User: The target is an archaeal peptidyl-tRNA hydrolase: MYEQVIIIRNDLKMGKGKIAAQASHAAIQAFLHAEKICPDVVKKWMNEGQKKVVLKVNSESELLEVFKNANIEGLPVGLIRDAGRTQIASGTLTAVGIGPEKEEKISKITKDLKLL
The starting antibody Fv is: VH: DVQLQESGPSLVKPSQTLSLTCSVTGDSVTRRAWSWIRKFPGNRLEYMGYVYNSDNTKYNPSLKSRISITRDTSKNQYYLDLNSVTTEDTATYYCANSLDEYWGQGTLVTVSA VL: DIVLTQSPATLSVTPGNSVSLSCRASQSVEKVLHWYQQKSHESPRLLIKFVQYSESGIPSRFSGSGSGTDFTLSINSVETEDFGMYFCQQMSRQPLTFGGGTKLEIK

Predicted starting complex, target first:
């Protein structure tokens, strides 16, 4: 089974619409990375219905740890920054997308995280 | 606690293969990436590459096809092979985990005729 | 490859004074930037992860700041055990790279 996992910073207390937007950015960025490095996995995940799981973390440090671990393990990954339209290097990190990839591979990084 | 220890020759002749072993000890070591890093004379550090699970390695492109990093999970060891060495490969070689949080003590390898 | 440029190459300081060490990346590393200390005859030691998050057991006089491409390690009231080499490392993009180091030495 193939899935994409999206991790949201719950500590930011974002409203529902903002969470949806940030999750959408994370899904797209991870997908674009996956198309470059594992296009056959993307095709399988698409054919299975694009399963997504949304999890949460409670700090920037936790979010960055997940991003780093996914990147080091060679998983498709995207890191999302809010409000970057001003291009001030101060945009808040809000979300990470991982995958698509086999559920087993992603879970080794995300198994201790809670659902949003 | 996780401990890493390098072993292998301290002197290698040019054109030969440098082969090092990293022995890892510690309870419940997760399947993390395991890396090789070297420090040249003059204090420059170079990230050589890492191995994570049997299908995935990442190597510094500067080492091209000269490098191989492999793992034996039954022995809890991983290995560096660096082919066709020159005197420019003289360095202290470290093994480290994927976070570079735990490092071995380092082993000096001199490449000299 | 992302090049990390550390400055100064050598920094002389009297114990008790404070210093700042610079690390500049050739492109954004998103905060996936770590700081290491290496004393003579020792292995590198991770001080700070993700720009600003101190590892367990690191004295509070060490702190980090920055984002994007410009990063700083600050040492408030340098102590004699702080002398040695300091390296930044990025883990945002392959290949993983280190800066050239700053030597912190007694003035």
């Amino acid at each position: 089974m193939y899935e994409q996992v999206i991790i949201i910073r719950n500590d930011l207390k974002m409203g529902k619409g903002k969470i949806a937007a940030q999750a959408s950015h994370a899904a797209i960025q991870a997908f674009l990375h996956a198309e470059k490095i594992c296009p056959d996995v993307v095709k399988k995940w698409m054919n299975e219905g694009q399963k997504k799981v949304v999890l949460k973390v409670n700090s920037e440090s936790e979010l960055l740890e997940v991003f780093k671990n996914a990147n080091i393990e060679g998983l498709p990954v995207g890191l999302i920054r809010d409000a970057g339209r001003t291009q001030i290097a101060s945009g808040t990190l809000t979300a990470v997308g991982i995958g698509p990839e086999k559920e087993e591979k992603i879970s080794k990084i995300t198994k201790d995280l809670k659902l949003l | 606690d996780v401990q890493l220890q390098e072993s292998g020759p301290s002197l290698v002749k040019p054109s030969q293969t440098l082969s090092l072993t990293c022995s890892v000890t510690g309870d419940s070591v997760t399947r993390r990436a395991w890396s090789w890093i070297r420090k040249f004379p003059g204090n420059r550090l170079e990230y050589m590459g890492y191995v994570y699970n049997s299908d995935n390695t990442k190597y510094n492109p500067s080492l091209k096809s000269r490098i191989s990093i492999t793992r034996d999970t039954s022995k809890n060891q991983y290995y560096l092979d660096l082919n066709s060495v020159t005197t420019e490969d003289t360095a202290t070689y470290y093994c480290a985990n994927s976070l570079d949080e735990y490092w071995g003590q380092g082993t000096l390898v001199t490449v000299s005729a | 490859d992302i090049v990390l440029t550390q400055s100064p190459a050598t920094l002389s300081v009297t114990p008790g004074n404070s210093v700042s060490l610079s690390c500049r990346a050739s492109q954004s590393v998103e905060k996936v930037l770590h700081w290491y200390q290496q004393k003579s005859h020792e292995s590198p030691r991770l001080l700070i992860k993700f720009v600003q998050y101190s590892e367990s057991g690191i004295p509070s006089r060490f702190s980090g700041s920055g984002s994007g491409t410009d990063f700083t390690l600050s040492i408030n009231s340098v102590e004699t055990e702080d002398f040695g080499m300091y390296f930044c490392q990025q883990m945002s993009r392959q290949p993983l790279t280190f800066g050239g180091g700053t030597k912190l030495e007694i003035k």
Nothing here is measured: the structures and all effects on binding are a model's predictions.

L:Ser92 in CDR-L3 hydrogen-bonds through its backbone to the target's Asn71 (numbering is sequential along each chain; H: and L: mark antibody residues, and the target's have no prefix). Would L:Ser92→Tyr bind less well than the starting design?

Reply: No, it is predicted to bind better and becomes the incumbent. Tyrosine keeps the backbone bond and rests against Phe67, although H:Leu99 loosens from Lys68. Pairing two aromatic rings probably buries surface that serine leaves exposed.

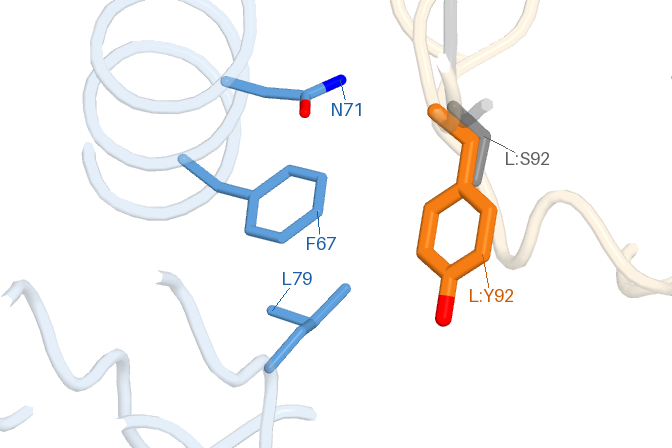
L:Ser92→Tyr near Phe67, Asn71 and Leu79, with the old side chain gray, the new one orange and the target blue. Dashes in these pictures mark polar contacts in a single prediction; the discussion ignores those that don't recur across predictions.

User: L:Tyr53 in CDR-L2 hydrogen-bonds to Glu60 and lies against Ser61. Should I worry that L:Tyr53→Leu wrecks binding?

Reply: Yes, binding is predicted to worsen. Leucine still meets Ser61 but has no hydroxyl to offer Glu60, which likely explains the decline.

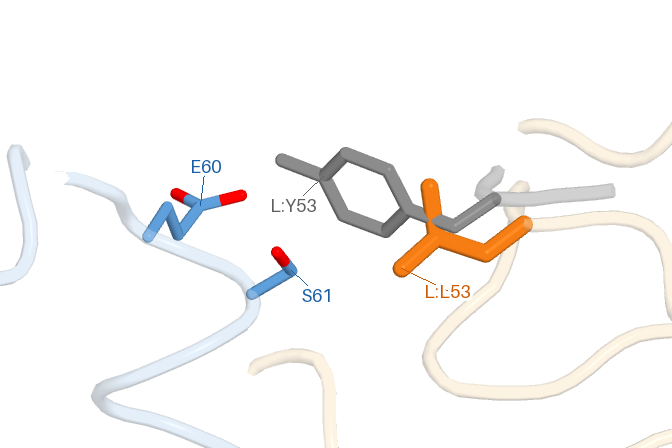
L:Tyr53→Leu beside Glu60 and Ser61.

User: The framework residue L:Lys49 forms a salt bridge with Glu65 and sits near the like charge of Lys68. Is binding lost with L:Lys49→His?

Reply: Yes, predicted binding declines. Histidine, shorter and mostly neutral, only grazes Ser61. The salt bridge seems worth more than any relief from repulsion.

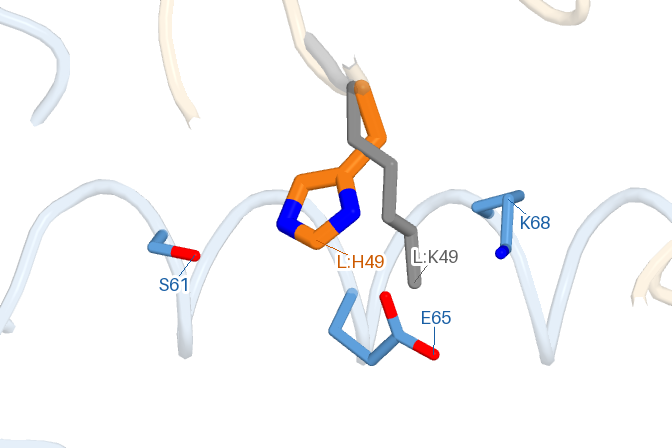
L:Lys49→His with Ser61, Glu65 and Lys68.

User: H:Leu99 in CDR-H3 brushes Glu65, Lys68 and Asn69, while L:Lys31 in CDR-L1 makes a salt bridge to Glu60. Would H:Leu99→Val with L:Lys31→Asp bind less well than the incumbent?

Reply: Yes, far less well in the prediction, and the model cannot place the antibody reliably. Swapping Glu60's positive partner for an acid is a plausible cause, but the two mutations aren't separated.

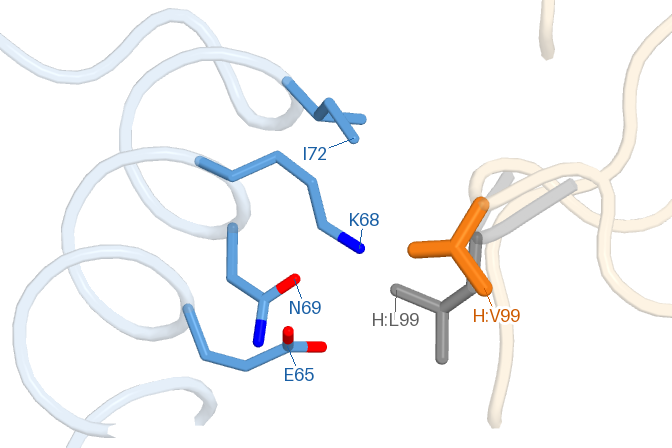
H:Leu99→Val, laid onto the earlier design's pose, near Glu65, Lys68, Asn69 and Ile72.

User: H:Tyr52 in CDR-H2 leans against Glu73 and Lys108. I'm worried H:Tyr52→Ser might ruin binding. Should I be?

Reply: No, the model expects it to enhance binding, and this becomes the incumbent. Serine hydrogen-bonds to Glu73. A small donor apparently suits that carboxylate better than a bulky ring does.

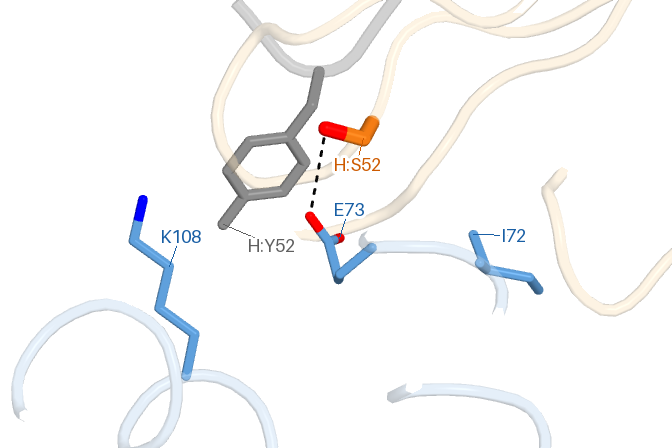
H:Tyr52→Ser near Ile72, Glu73 and Lys108.

User: L:Lys31 pairs with Glu60, and L:Met91 in CDR-L3 contacts Lys68 and Ile72, its backbone bonded to Asn71. Is binding lost with L:Lys31→Gly plus L:Met91→Asp?

Reply: Yes, predicted binding falls sharply. Aspartate keeps the Asn71 bond and gains a salt bridge to Lys68, and L:Glu30 adds a backbone bond to Arg81, which the glycine just skims. Those gains apparently cannot replace the Glu60 bridge and methionine's nonpolar contact with Ile72, though either mutation could dominate.

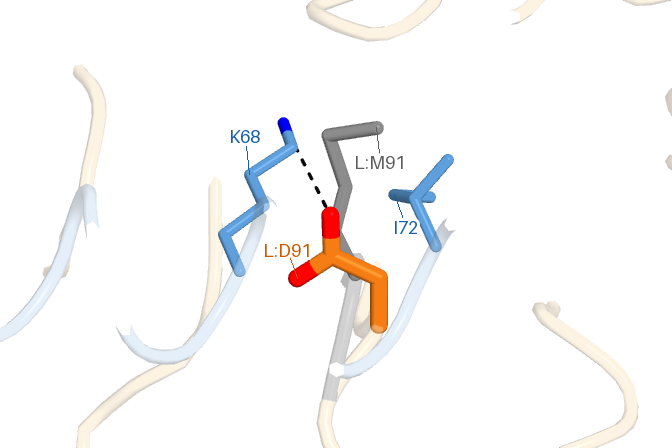
L:Met91→Asp beside Lys68 and Ile72.

User: L:Val32 in CDR-L1 and L:Tyr92 both touch Phe67, and the latter also bonds to Asn71. Would a candidate with L:Val32→Phe and L:Tyr92→Gly bind less well?

Reply: Yes, it is computed to be weaker. Phenylalanine reaches Leu64, Phe67 and Leu79, but glycine makes no lasting contact, and the Asn71 bonds from both L:91 and L:92 disappear. CDR-L3 may lose its hold; what phenylalanine would do alone is unknown.

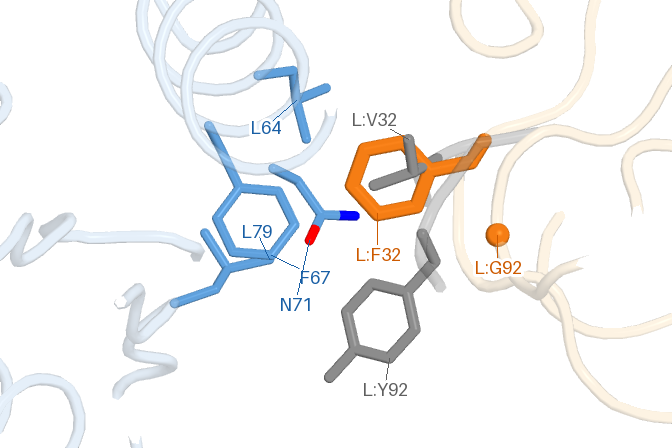
L:Val32→Phe and L:Tyr92→Gly with Leu64, Phe67, Asn71 and Leu79.

User: H:Lys58 in CDR-H2 has no persistent contact with the target. Is H:Lys58→Tyr cause for worry?

Reply: No, it seems to leave predicted binding alone. Tyrosine doesn't engage the target either, so the incumbent stays.

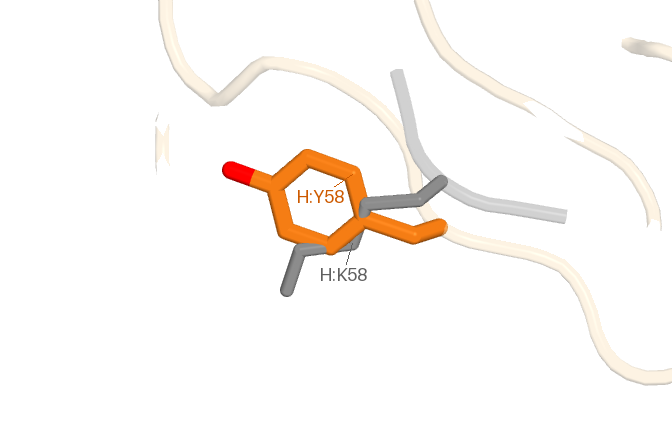
H:Lys58→Tyr, with no target residue close enough to draw.

User: H:Ser52 hydrogen-bonds to Glu73. Is binding lost with H:Ser52→Asp?

Reply: Yes, modelled binding declines. Aspartate gains a salt bridge with Lys108 but puts negative charge beside Glu73, and L:Met91 loses its Asn71 bond. Trading a hydrogen bond for repulsion probably outweighs the new bridge.

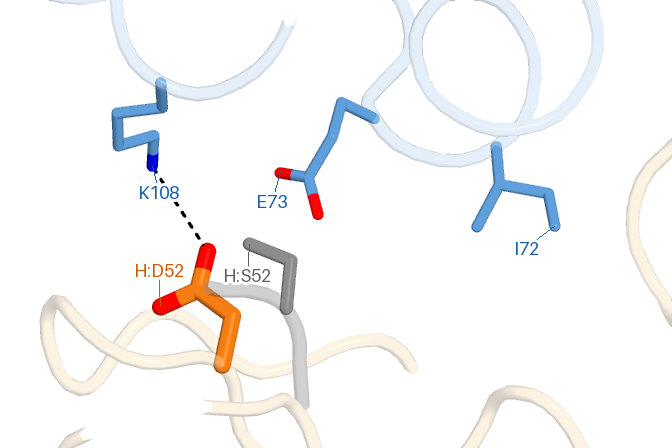
H:Ser52→Asp near Ile72, Glu73 and Lys108.

User: L:Tyr53 meets Glu60 and Ser61. Would L:Tyr53→Asp bind less well than the incumbent?

Reply: Yes, it is expected to. Aspartate hydrogen-bonds to Ser61 but, like leucine, loses Glu60. The position seems to need tyrosine's long reach and donor hydroxyl.

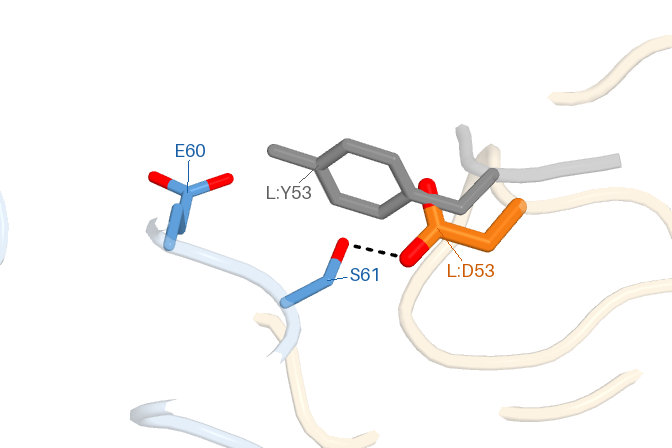
L:Tyr53→Asp beside Glu60 and Ser61.

User: H:Asn53 in CDR-H2 bonds to Glu73 through its backbone, and H:Ser98 in CDR-H3 grazes Ile72. Should I fear for binding with H:Asn53→Ile and H:Ser98→Val?

Reply: No, the pair is predicted to strengthen it, and both enter the incumbent. Isoleucine keeps the backbone bond and nestles against Glu73, while valine settles on Ile72, which L:Met91 now leaves. Added nonpolar contact probably helps, though neither mutation can claim the credit alone.

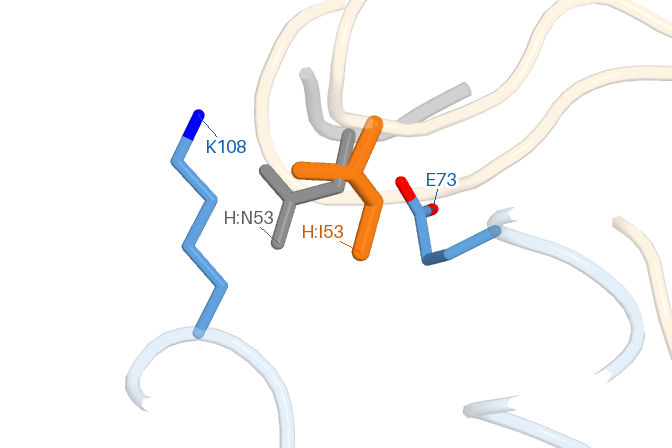
H:Asn53→Ile near Glu73 and Lys108.

User: H:Asp100 in CDR-H3 makes no regular contact with the target. Is binding lost with H:Asp100→Gly?

Reply: No, it's preserved in the prediction. Glycine also stays clear of the target, and the aspartate is retained.

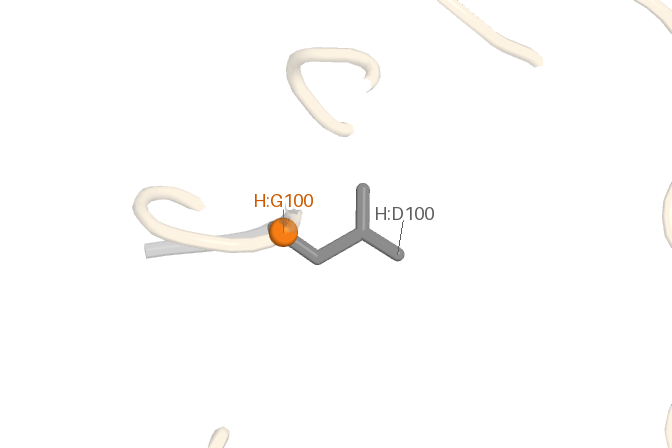
H:Asp100→Gly, with no target residue within drawing range.

User: H:Ser54 in CDR-H2 hydrogen-bonds to Glu73 through both backbone and side chain. Would H:Ser54→Asn bind less well?

Reply: No, about as well, the model predicts. Asparagine keeps both bonds and adds others to Lys108 and the backbone of Lys105. The contacts don't explain why this brings no gain, and serine stays.

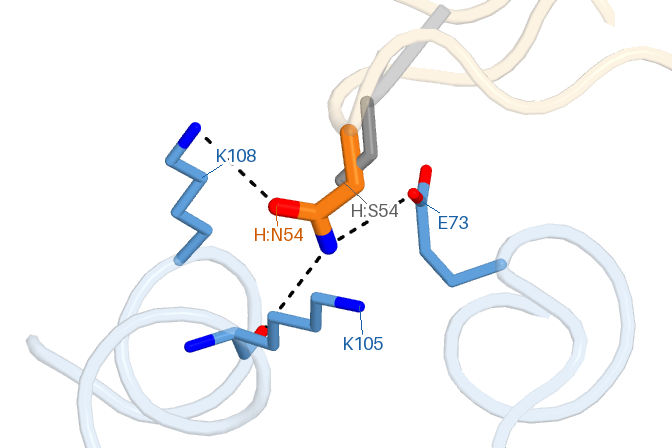
H:Ser54→Asn with Glu73, Lys105 and Lys108.

User: L:Gln94 in CDR-L3 lightly touches Asn71 and Ile72. Should I worry about L:Gln94→Tyr?

Reply: Yes, predicted binding worsens. Tyrosine finds no stable contact with the target. So small a change in contacts leaves the cause unclear.

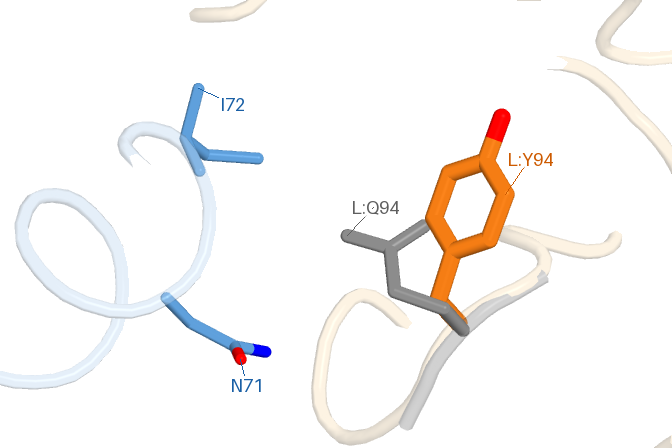
L:Gln94→Tyr near Asn71 and Ile72.

User: H:Ala33 in CDR-H1 skims Ile72, and H:Ser52 sits against Glu73, hydrogen-bonded to it. Is binding lost with H:Ala33→Ile plus H:Ser52→Glu?

Reply: Yes, the computed loss is large. Isoleucine contacts Glu73, but glutamate brings a like charge beside it, and the bonds from H:52, H:53 and H:54 to Glu73 all vanish. Repulsion would fit the earlier aspartate result, though crowding by isoleucine may contribute.

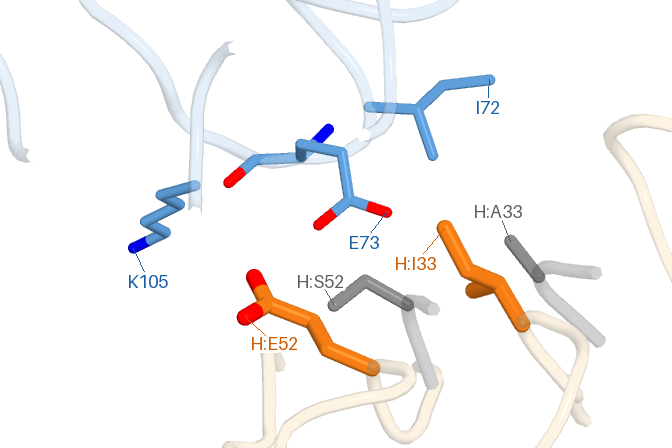
H:Ser52→Glu and H:Ala33→Ile near Ile72, Glu73 and Lys105.

User: H:Ile53 lies against Glu73 and bonds to it through the backbone. Would H:Ile53→Arg bind less well than the incumbent?

Reply: No, predicted binding is about the same, so isoleucine stays. Arginine keeps the backbone bond, gives up the packing and forms no salt bridge. That suggests isoleucine's side-chain contact is not essential.

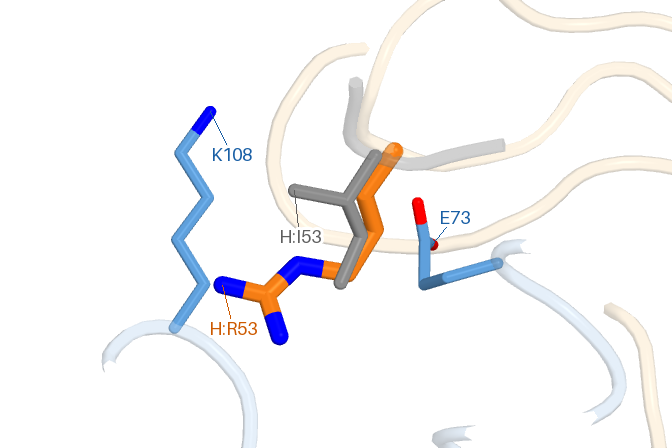
H:Ile53→Arg near Glu73 and Lys108.

User: With H:Ile53 on Glu73 and L:Gln94 brushing Asn71 and Ile72, might H:Ile53→Thr plus L:Gln94→Leu harm binding?

Reply: Yes, the model expects weaker binding. Threonine adds a side-chain hydrogen bond to Glu73, but H:Ser54 loses both of its own, and leucine only grazes Asn71. Either the disturbed Glu73 network or the missing glutamine could be responsible.

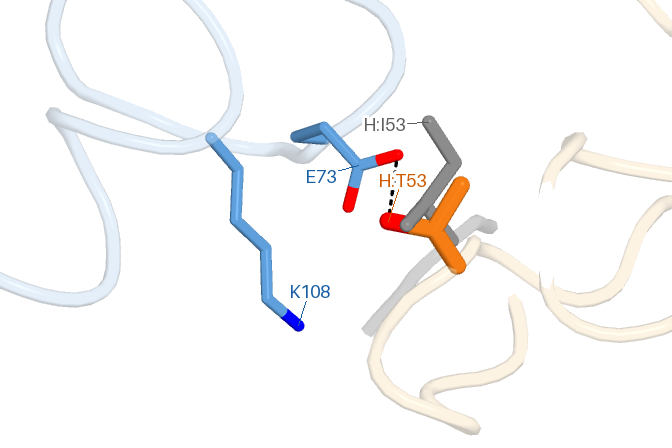
H:Ile53→Thr near Glu73 and Lys108.

User: Which design is best overall, and what does this target want?

Reply: The best carries L:Ser92→Tyr, H:Tyr52→Ser, H:Asn53→Ile and H:Ser98→Val. It is predicted to bind far better than the start, with a confidently modelled interface.

Its sequence is: VH: DVQLQESGPSLVKPSQTLSLTCSVTGDSVTRRAWSWIRKFPGNRLEYMGYVSISDNTKYNPSLKSRISITRDTSKNQYYLDLNSVTTEDTATYYCANVLDEYWGQGTLVTVSA VL: DIVLTQSPATLSVTPGNSVSLSCRASQSVEKVLHWYQQKSHESPRLLIKFVQYSESGIPSRFSGSGSGTDFTLSINSVETEDFGMYFCQQMYRQPLTFGGGTKLEIK

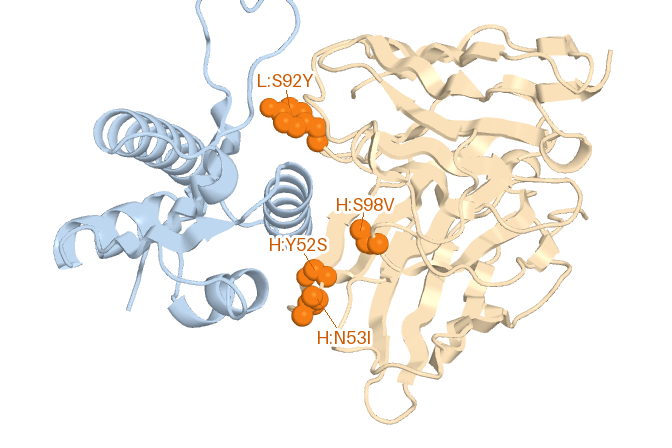
The final complex, with the target pale blue, the antibody pale orange and the changed side chains as orange spheres.

The predictions favor giving the target's helical acids complementary partners: lysine at L:31 and tyrosine at L:53 for Glu60, and lysine at L:49 for Glu65. Glu73 suits neutral donors, with serine at H:52, serine or asparagine at H:54, and a backbone bond from H:53, where isoleucine and arginine fare alike.

Between these acids, the favored design covers nonpolar surface. L:Tyr92 and L:Val32 meet Phe67; H:Val98, H:Tyr50 and L:Leu96 meet Ile72; and L:Phe50, L:Met91 and H:Leu99 lie along Lys68. The backbone of L:91 and L:92 holds Asn71.

The predictions argue against acids near Glu60 or Glu73, against replacing L:Gln94 with tyrosine, and against gaining a new contact at the expense of these established ones. The mutations at H:58 and H:100, which don't engage the target, make little predicted difference.